# Nanobody mutations at the interface with a PaaI family thioesterase

The starting design is a 115-residue nanobody set against the strands and adjoining loops of a PaaI family thioesterase from Actinomycetes. All structures and binding outcomes here are computed, and none has been measured experimentally.

Target sequence: MAGLDFLRAIRDGELPPAPISSPMLMRLEEVDDGRVAFSCEPDESLANPLGSVHGGVMCTILDSALGCAAHSTLPVGVGYTSIEIKVSYLRPVQFGAGKLTAIGTVTKRGRRVIFAEGEVLDADGNVVAAASSSLLVFPIT

Starting nanobody: EVQLVESGGGLVQAGESLRLSCAASGSISSILVTGWYRQPPGKQREGVAAITKNGNTYYAESVKGRFAISKANAKNTVYLQMNSLRPEDTAVYYCKVQLLSGDYWGQGTQVTVSS

In silico complex, binder last:
């Protein structure tokens, strides 16, 4: 299955989501060639010790959005893996403050490495986190 | 350090279109997201649409498919194209930009949609 078709099948419920989606309260919402959006509605299970949404939640939903954005560009028989992701936390996020939207976009489709960038927006339209990632591309035997 | 000038509001009939503009000046290279917000009569301000530094767009469900946000980087201007307007879209529309240093708001522009 080409990456775009595979991800659209997950979005449409034709294939199961990645198992991490359940514990992270996230869902694949939009899939286009080189662009993917996830939603997340954090509850108290995702809180840090100070009562705000754990920073690892931003890392997870951004890694999923950027990685799936890269995956959406790949043909059948080609795999990928994240080499690096850098996340900047721009505003604290409280649980119960509404839906988070993580949007990832491919910025460069290199032969061996794909580069992607993304942001998390809160329900008020503020950017609460931003990320960049590089992903290794390889044939699957 | 960012100044915002909104324009394009007015009185229109239901089903018509308007295009709002938000022209930004000052330290605009540090803007993370530009958003449009609206405050209907007697109600709280609500988010309408946003466009991020990377060009990603976001829409409130009530305007999805009818409104389109875009930016013209050469003019440092963000647009809100409002199609198929309804009386419930009547509000003061505000432009907001987010920087690391904080948020900056425009003065607002009135949009009135008569039936």
């Amino acid at each position: 299955m080409a990456g775009l078709d595979f991800l659209r099948a997950i979005r449409d419920g034709e294939l199961p989501p990645a198992p991490i989606s359940s514990p992270m309260l996230m869902r694949l919402e939009e899939v286009d060639d080189g662009r993917v959006a996830f939603s997340c509605e954090p509850d108290e299970s995702l809180a840090n010790p100070l009562g705000s949404v754990h920073g690892g939640v931003m890392c997870t939903i951004l890694d999923s959005a950027l990685g799936c954005a890269a995956h959406s560009t790949l043909p059948v028989g080609v795999g990928y893996t994240s080499i690096e992701i850098k996340v900047s936390y721009l505003r604290p996020v409280q649980f119960g403050a509404g839906k988070l939207t993580a949007i990832g976009t491919v910025t460069k489709r290199g032969r061996r490495v794909i580069f992607a960038e993304g942001e998390v927006l809160d329900a008020d339209g503020n950017v609460v986190a931003a990320a960049s990632s590089s992903l290794l591309v390889f044939p699957i035997t | 350090e960012v100044q915002l000038v909104e324009s394009g509001g007015g009185l229109v009939q239901a089903g018509e279109s308007l295009r709002l503009s938000c022209a930004a000046s000052g330290s605009i290279s540090s803007i993370l997201v530009t958003g449009w917000y609206r405050q209907p009569p007697g109600k709280q301000r609500e988010g309408v649409a946003a466009i991020t530094k990377n060009g990603n767009t976001y829409y409130a469900e009530s305007v999805k498919g009818r409104f389109a946000i875009s930016k013209a980087n050469a003019k440092n201007t963000v647009y809100l194209q409002m199609n198929s307007l309804r009386p419930e879209d009547t509000a003061v529309y505000y432009c907001k930009v987010q920087l690391l240093s904080g948020d900056y708001w425009g003065q607002g522009t009135q949009v009135t949609v008569s039936s």

Numbering runs sequentially along each chain, without an antibody scheme. In the binder's CDR2, Thr52, Asn54 and Asn56 all hydrogen-bond to target Glu119. In CDR3, Asp103 forms a salt bridge with target Arg91, while Lys96 and Gln98 hydrogen-bond to target Asn126 and the Val127 backbone, respectively. CDR1 Val33 rests on target Val127, and framework Tyr37 hydrogen-bonds to the backbone of target Asp124.

Each trial mutates the baseline, the best nanobody so far, and is compared with it.

## CDR2 and the target strands

In trial 1, L32Y/N56T is predicted to weaken binding greatly. Binder Leu32 only grazes target Leu90 and Val127, whereas Asn56 lies against target Ile103 and hydrogen-bonds to Thr105 and Glu119. The shorter threonine may not reach these partners, but the variant has no reliable pose and either mutation could be responsible.

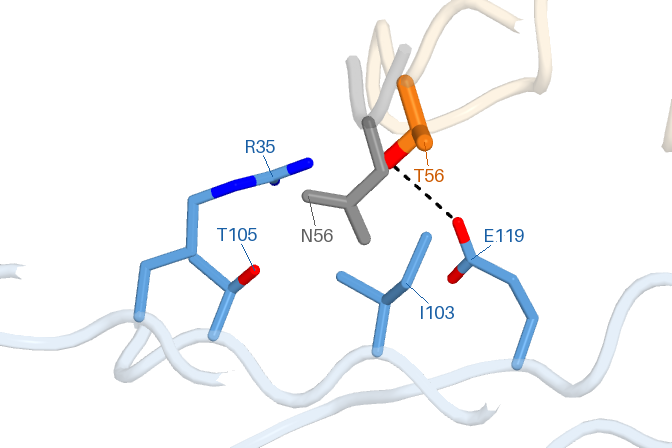
N56T beside target Ile103, Thr105 and Glu119, with the old side chain gray, the new one orange and target residues blue. In every panel, a dashed line is a polar contact in that particular model; the discussion ignores those that don't recur across predictions.

In trial 2, the binder with K53H/T57L roughly matches the baseline in predicted binding. Both original residues make only marginal contact. The nanobody adopts a different pose, in which His53 hydrogen-bonds to target Thr81 and the Ser82 backbone and Leu57 has no stable partner. The starting design remains the baseline.

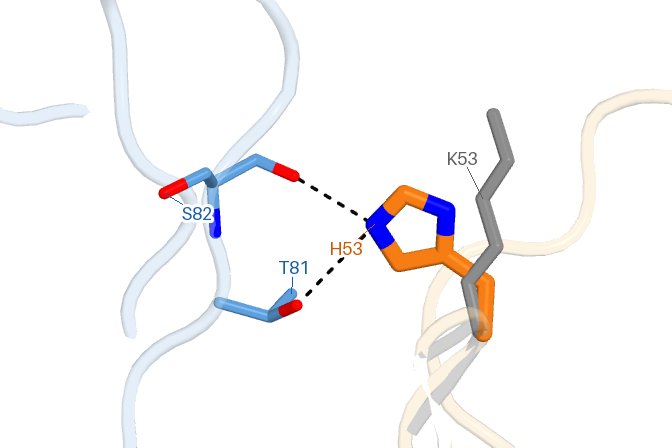
K53H with target Thr81 and Ser82, the old binder overlaid on the new pose.

With I28V/N54L in trial 3, predicted binding appears enhanced, and this variant becomes the baseline. Binder position 28 makes no lasting contact before or after, so position 54 is the likelier contributor. Leu54 trades a hydrogen bond to target Glu119 for broader packing along Glu117, Gly118 and Glu119, plausibly because the carbon portions of glutamates offer leucine a nonpolar surface. Binder Tyr58 also gains a hydrogen bond to the target Ala123 backbone, while Asn56 loses its bond to Thr105.

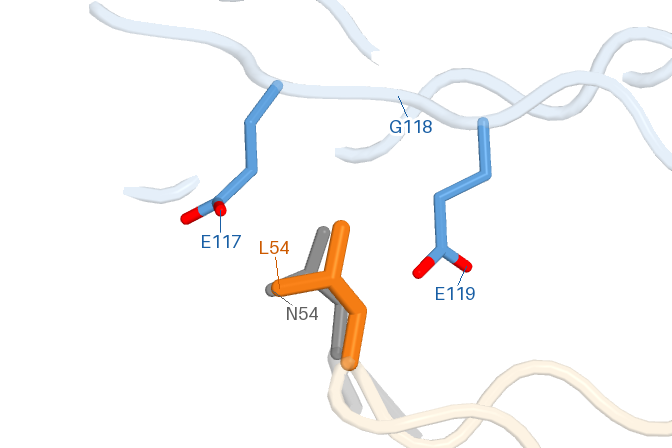
N54L against target Glu117, Gly118 and Glu119.

In trial 4, N56D/L99F is predicted to weaken binding. Binder Asn56 touches target Ile103 and hydrogen-bonds to Glu119, but Asp56 has no stable contact, perhaps because its charge is unwelcome beside a glutamate. The pose shifts, and position 99, previously free, forms a backbone hydrogen bond with target Arg112.

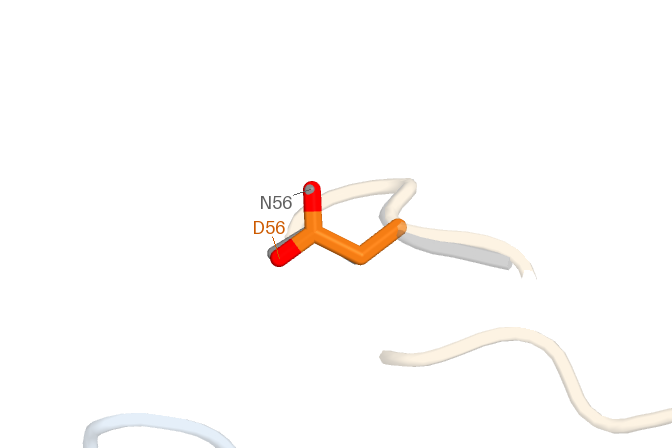
N56D, with the old binder overlaid on the new pose and no target residue near enough to draw.

In trial 5, the binder with T52W/L54S is expected to underperform the baseline by a wide margin. No dependable pose emerges. Tryptophan may be too bulky to replace binder Thr52, which sits against target Glu119, Leu121 and Val127, and serine offers little of the packing surface of Leu54.

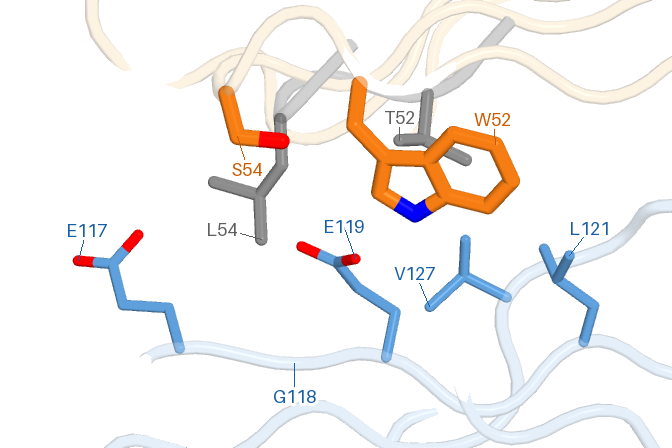
T52W/L54S near target Glu117, Gly118, Glu119, Leu121 and Val127.

## CDR3 and the neighboring binder loops

With T52I/Q98W in trial 6, predicted binding appears diminished. Isoleucine lacks the hydroxyl that binder Thr52 offers target Glu119, and tryptophan replaces the amide of Gln98, which hydrogen-bonds to the target Val127 backbone. The nanobody relocates, placing Ile52 on target Thr81 and Phe138, and Trp98 on Leu136, Phe138 and Pro139. This largely hydrophobic patch seems a poorer substitute for the original site.

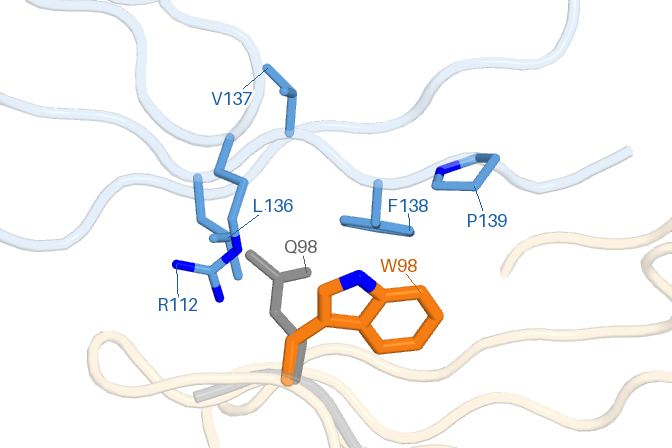
Q98W near target Leu136, Phe138 and Pro139, the old binder overlaid on the new pose.

In trial 7, L32F/V33L/Y58P is predicted to leave binding about unchanged, and the baseline stands. Binder Phe32 makes firmer contact with target Leu90, and Leu33 reaches Asn126 as well as Val127. Pro58 settles on target Leu121 but gives up the tyrosine's hydrogen bond to Ala123, and binder Tyr37 loses its bond to Asp124. Gains and losses may simply cancel.

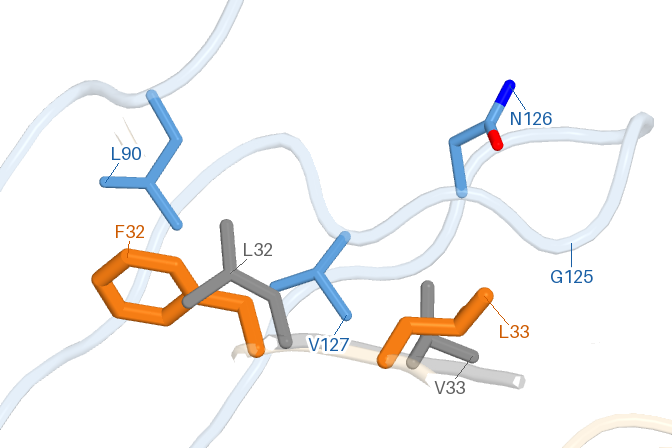
L32F/V33L beside target Leu90, Asn126 and Val127.

In trial 8, the binder with L54H/Q98N falls far below the baseline in predicted binding. Histidine puts a polar ring where binder Leu54 lines the target strand. Asparagine keeps the amide of Gln98 but is one carbon shorter and may not reach the target Val127 backbone. With no trustworthy pose, both explanations are tentative.

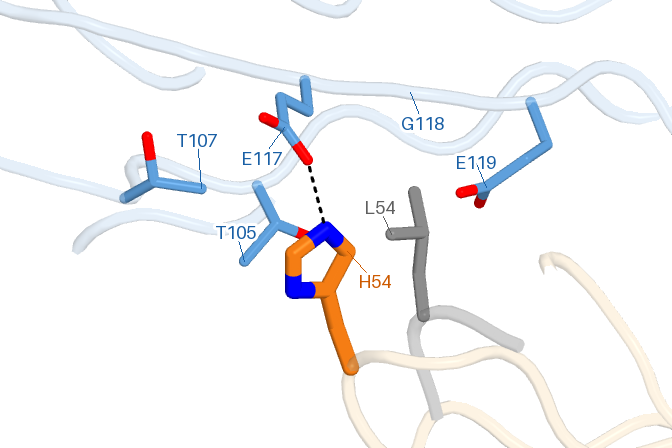
L54H near target Glu117, Gly118 and Glu119.

With L54Y/Q98H/D103A in trial 9, predicted binding appears sharply diminished, and the model cannot place the nanobody with confidence. Rigid rings replace the flexible binder residues Leu54 and Gln98, and alanine cannot maintain the salt bridge from binder Asp103 to target Arg91. With three contacts altered together, their contributions cannot be separated.

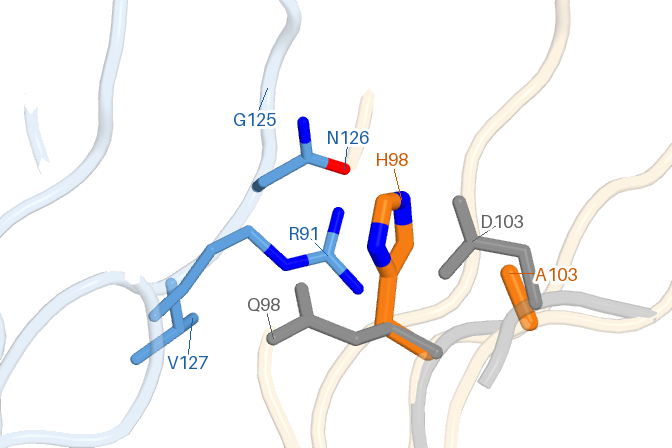
Q98H/D103A near target Arg91, Asn126 and Val127, overlaid on the earlier design's pose.

In trial 10, N56V/Y58N is predicted to weaken binding greatly, leaving the pose unresolved. Valine cannot reproduce the hydrogen bond from binder Asn56 to target Glu119. Asparagine at position 58 removes the tyrosine that bonds to the target Ala123 backbone and covers Gly125, so CDR2 may lose two supports at once.

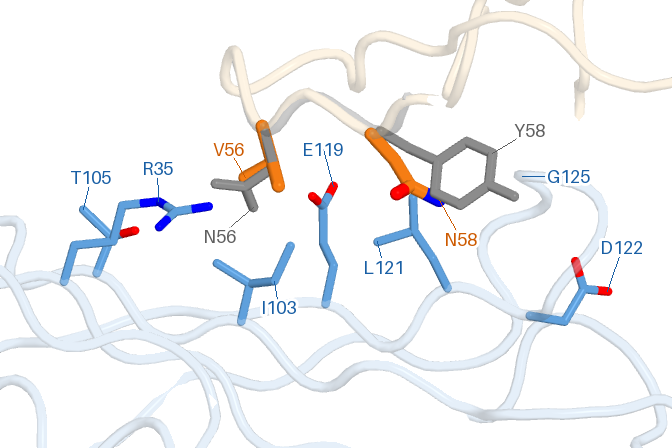
N56V/Y58N near target Ile103, Glu119, Leu121 and Gly125, overlaid on the earlier design's pose.

In trial 11, the binder with L54P/D103P is expected to bind far more weakly than the baseline. It has no well-defined pose. The mutations remove both the leucine along target Glu117 to Glu119 and the charge that pairs with target Arg91. Proline also restricts the backbone and could distort either binder loop.

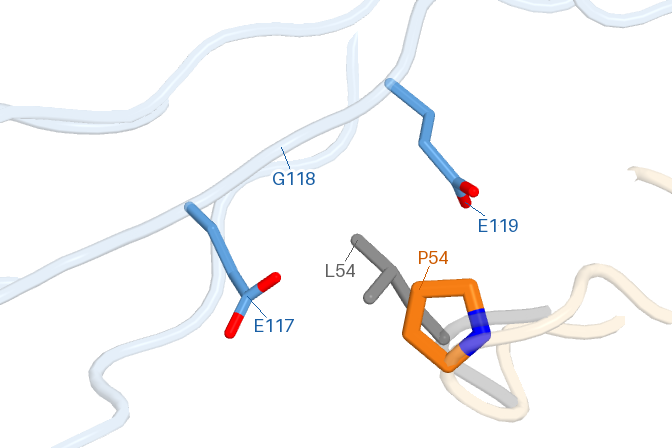
L54P beside target Glu117, Gly118 and Glu119, overlaid on the earlier design's pose.

With L32H/T52V/L54K in trial 12, predicted binding appears strongly diminished, and the placement is uncertain. Valine resembles binder Thr52 in shape but cannot hydrogen-bond to target Glu119, while His32 adds polarity near target Leu90. Lys54 could in principle pair with the target glutamates, but any such attraction does not rescue this combination.

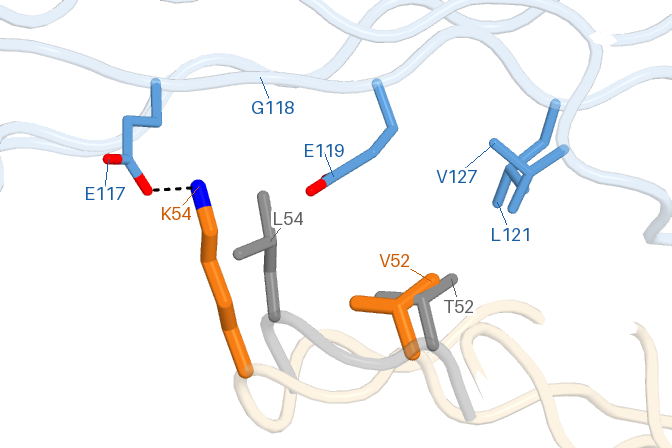
T52V/L54K near target Glu117, Glu119, Leu121 and Val127.

In trial 13, L32Y/T52K/Q98Y is predicted to weaken binding. The nanobody moves to much the same patch as in trial 6. Binder Lys52 hydrogen-bonds to the target Tyr80 backbone instead of Glu119, Tyr32 lies on target Ile83 and Leu136, and Tyr98 on Phe138 and Pro139. Both trials replace Thr52 and Gln98, suggesting that this pair helps hold the original pose.

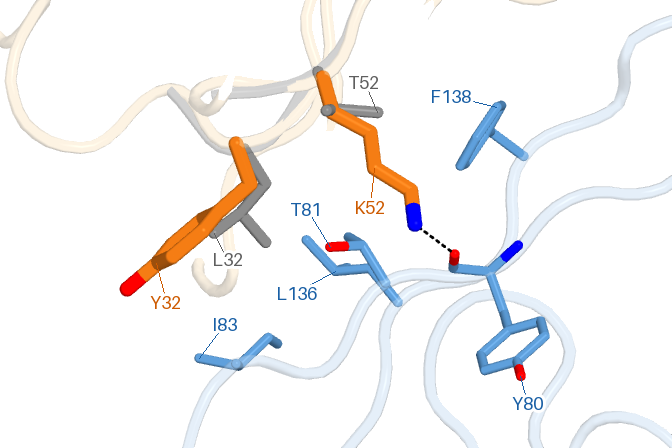
L32Y/T52K near target Tyr80, Thr81, Ile83, Leu136 and Phe138, the old binder overlaid on the new pose.

## CDR1, CDR2 and the target loops

In trial 14, the binder with L32F/Y58V is predicted to outbind the baseline and replaces it. Binder Phe32 turns a glancing contact with target Leu90 into steady packing. Val58 exchanges the tyrosine's contacts with target Ala123 and Gly125 for nonpolar contact with Leu121, and binder Leu54 gains a backbone hydrogen bond to Glu119. Unlike in trial 7, binder Tyr37 keeps its bond to target Asp124, which may help explain the difference.

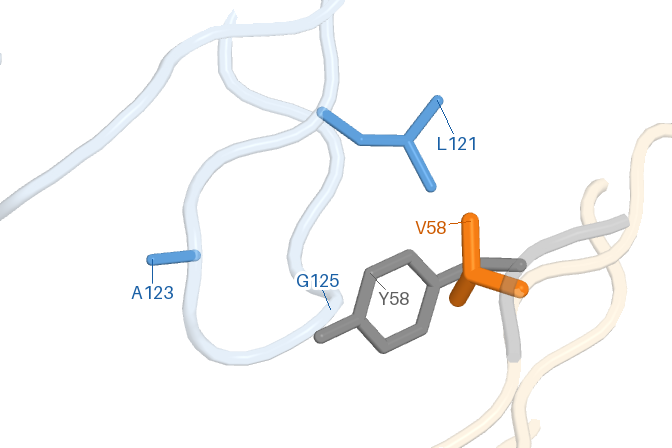
Y58V beside target Leu121, Ala123 and Gly125.

With F32M/V33L in trial 15, predicted binding appears diminished. Binder Met32 still lies on target Leu90, and Leu33 adds Asn126 to the valine's contact with Val127. The contacts do not explain the decline, although neither trial containing Leu33 improves on its baseline.

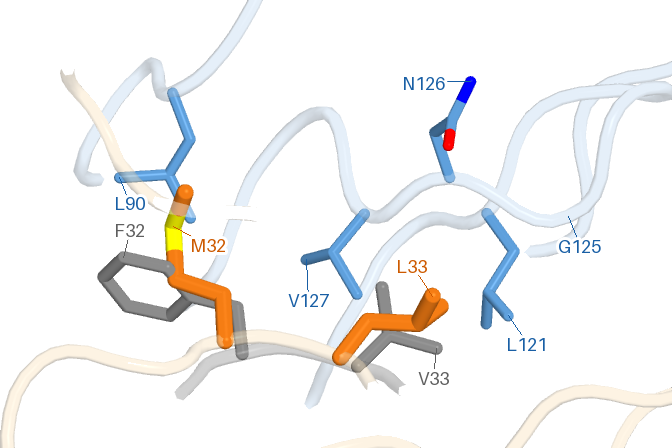
F32M/V33L near target Leu90, Asn126 and Val127.

In trial 16, T52Y/L54F is predicted to weaken binding greatly, and no credible pose is found. Binder Thr52 and Leu54 both sit against target Glu119. Two aromatic rings may crowd this stretch of strand and disturb the hydrogen bonds that both residues make there.

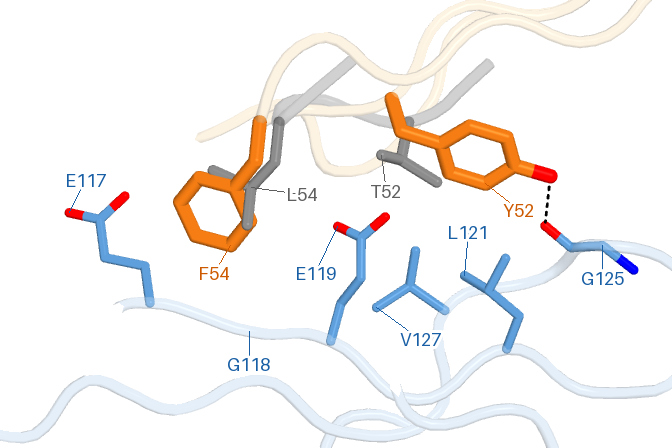
T52Y/L54F near target Glu117, Gly118, Glu119, Leu121 and Val127.

In trial 17, the binder with F32I/D103P is expected to underperform the baseline substantially. Binder Ile32 retains target Leu90 and adds Val127, but Pro103 loses the salt bridge to target Arg91 and finds no other partner. Binder Leu54 also loses its contact with target Gly118 and its backbone bond to Glu119. The missing salt bridge is a plausible cause, though it is never tested alone.

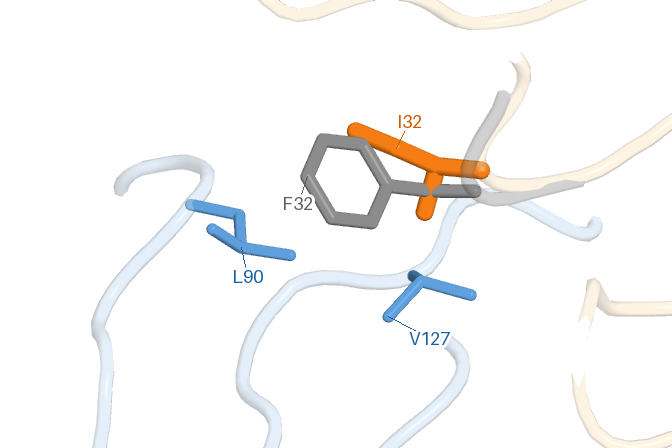
F32I beside target Leu90 and Val127.

With V33A/K53R/V58W in trial 18, predicted binding appears enhanced, and the variant is carried forward. Binder Trp58 leaves target Leu121 and spreads over Ala123, Asp124 and Gly125, a turn whose small side chains may suit a flat ring. The smaller Ala33 only brushes target Gly125 and Val127, while binder Ala50 comes to rest on Gly125. Arg53, like the lysine before it, scarcely contacts target Glu119. Trp58 is a likely contributor, but its effect is not isolated.

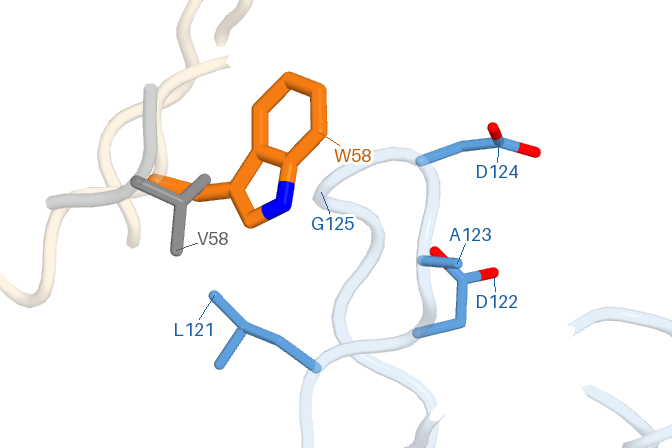
V58W beside target Leu121, Ala123, Asp124 and Gly125.

## The interface as a whole

The best design is that of trial 18, which differs from the start by I28V/L32F/V33A/K53R/N54L/Y58W. Its interface is modelled with confidence, and it is predicted to bind far better than the starting nanobody.

Final nanobody: EVQLVESGGGLVQAGESLRLSCAASGSVSSIFATGWYRQPPGKQREGVAAITRLGNTWYAESVKGRFAISKANAKNTVYLQMNSLRPEDTAVYYCKVQLLSGDYWGQGTQVTVSS

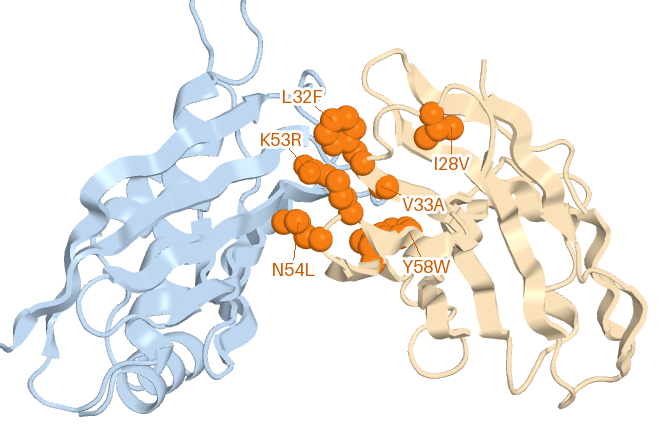
The final complex, with the target pale blue, the binder pale orange and side chains that differ from the start as orange spheres.

The predictions favor a polar core bordered by hydrophobic packing. Target Glu119 is best served by small, neutral hydrogen-bond donors at binder Thr52 and Asn56, with Leu54 lying along the strand. In CDR3, they favor keeping Gln98 for the target Val127 backbone and an acidic Asp103 for target Arg91. Binder Tyr37 and Lys96, never mutated, add hydrogen bonds to the target loop. Around this core, the preferred combination has Phe32 on target Leu90, a small residue at binder position 33, and Trp58 across target Ala123 to Gly125.

Because every trial combines mutations, these preferences remain inferences. The predictions argue against bulky or hydroxyl-free residues at binder position 52, ring-bearing or polar replacements for Leu54, loss of the amide at 56, shorter or aromatic residues at 98, and removal of the charge at 103.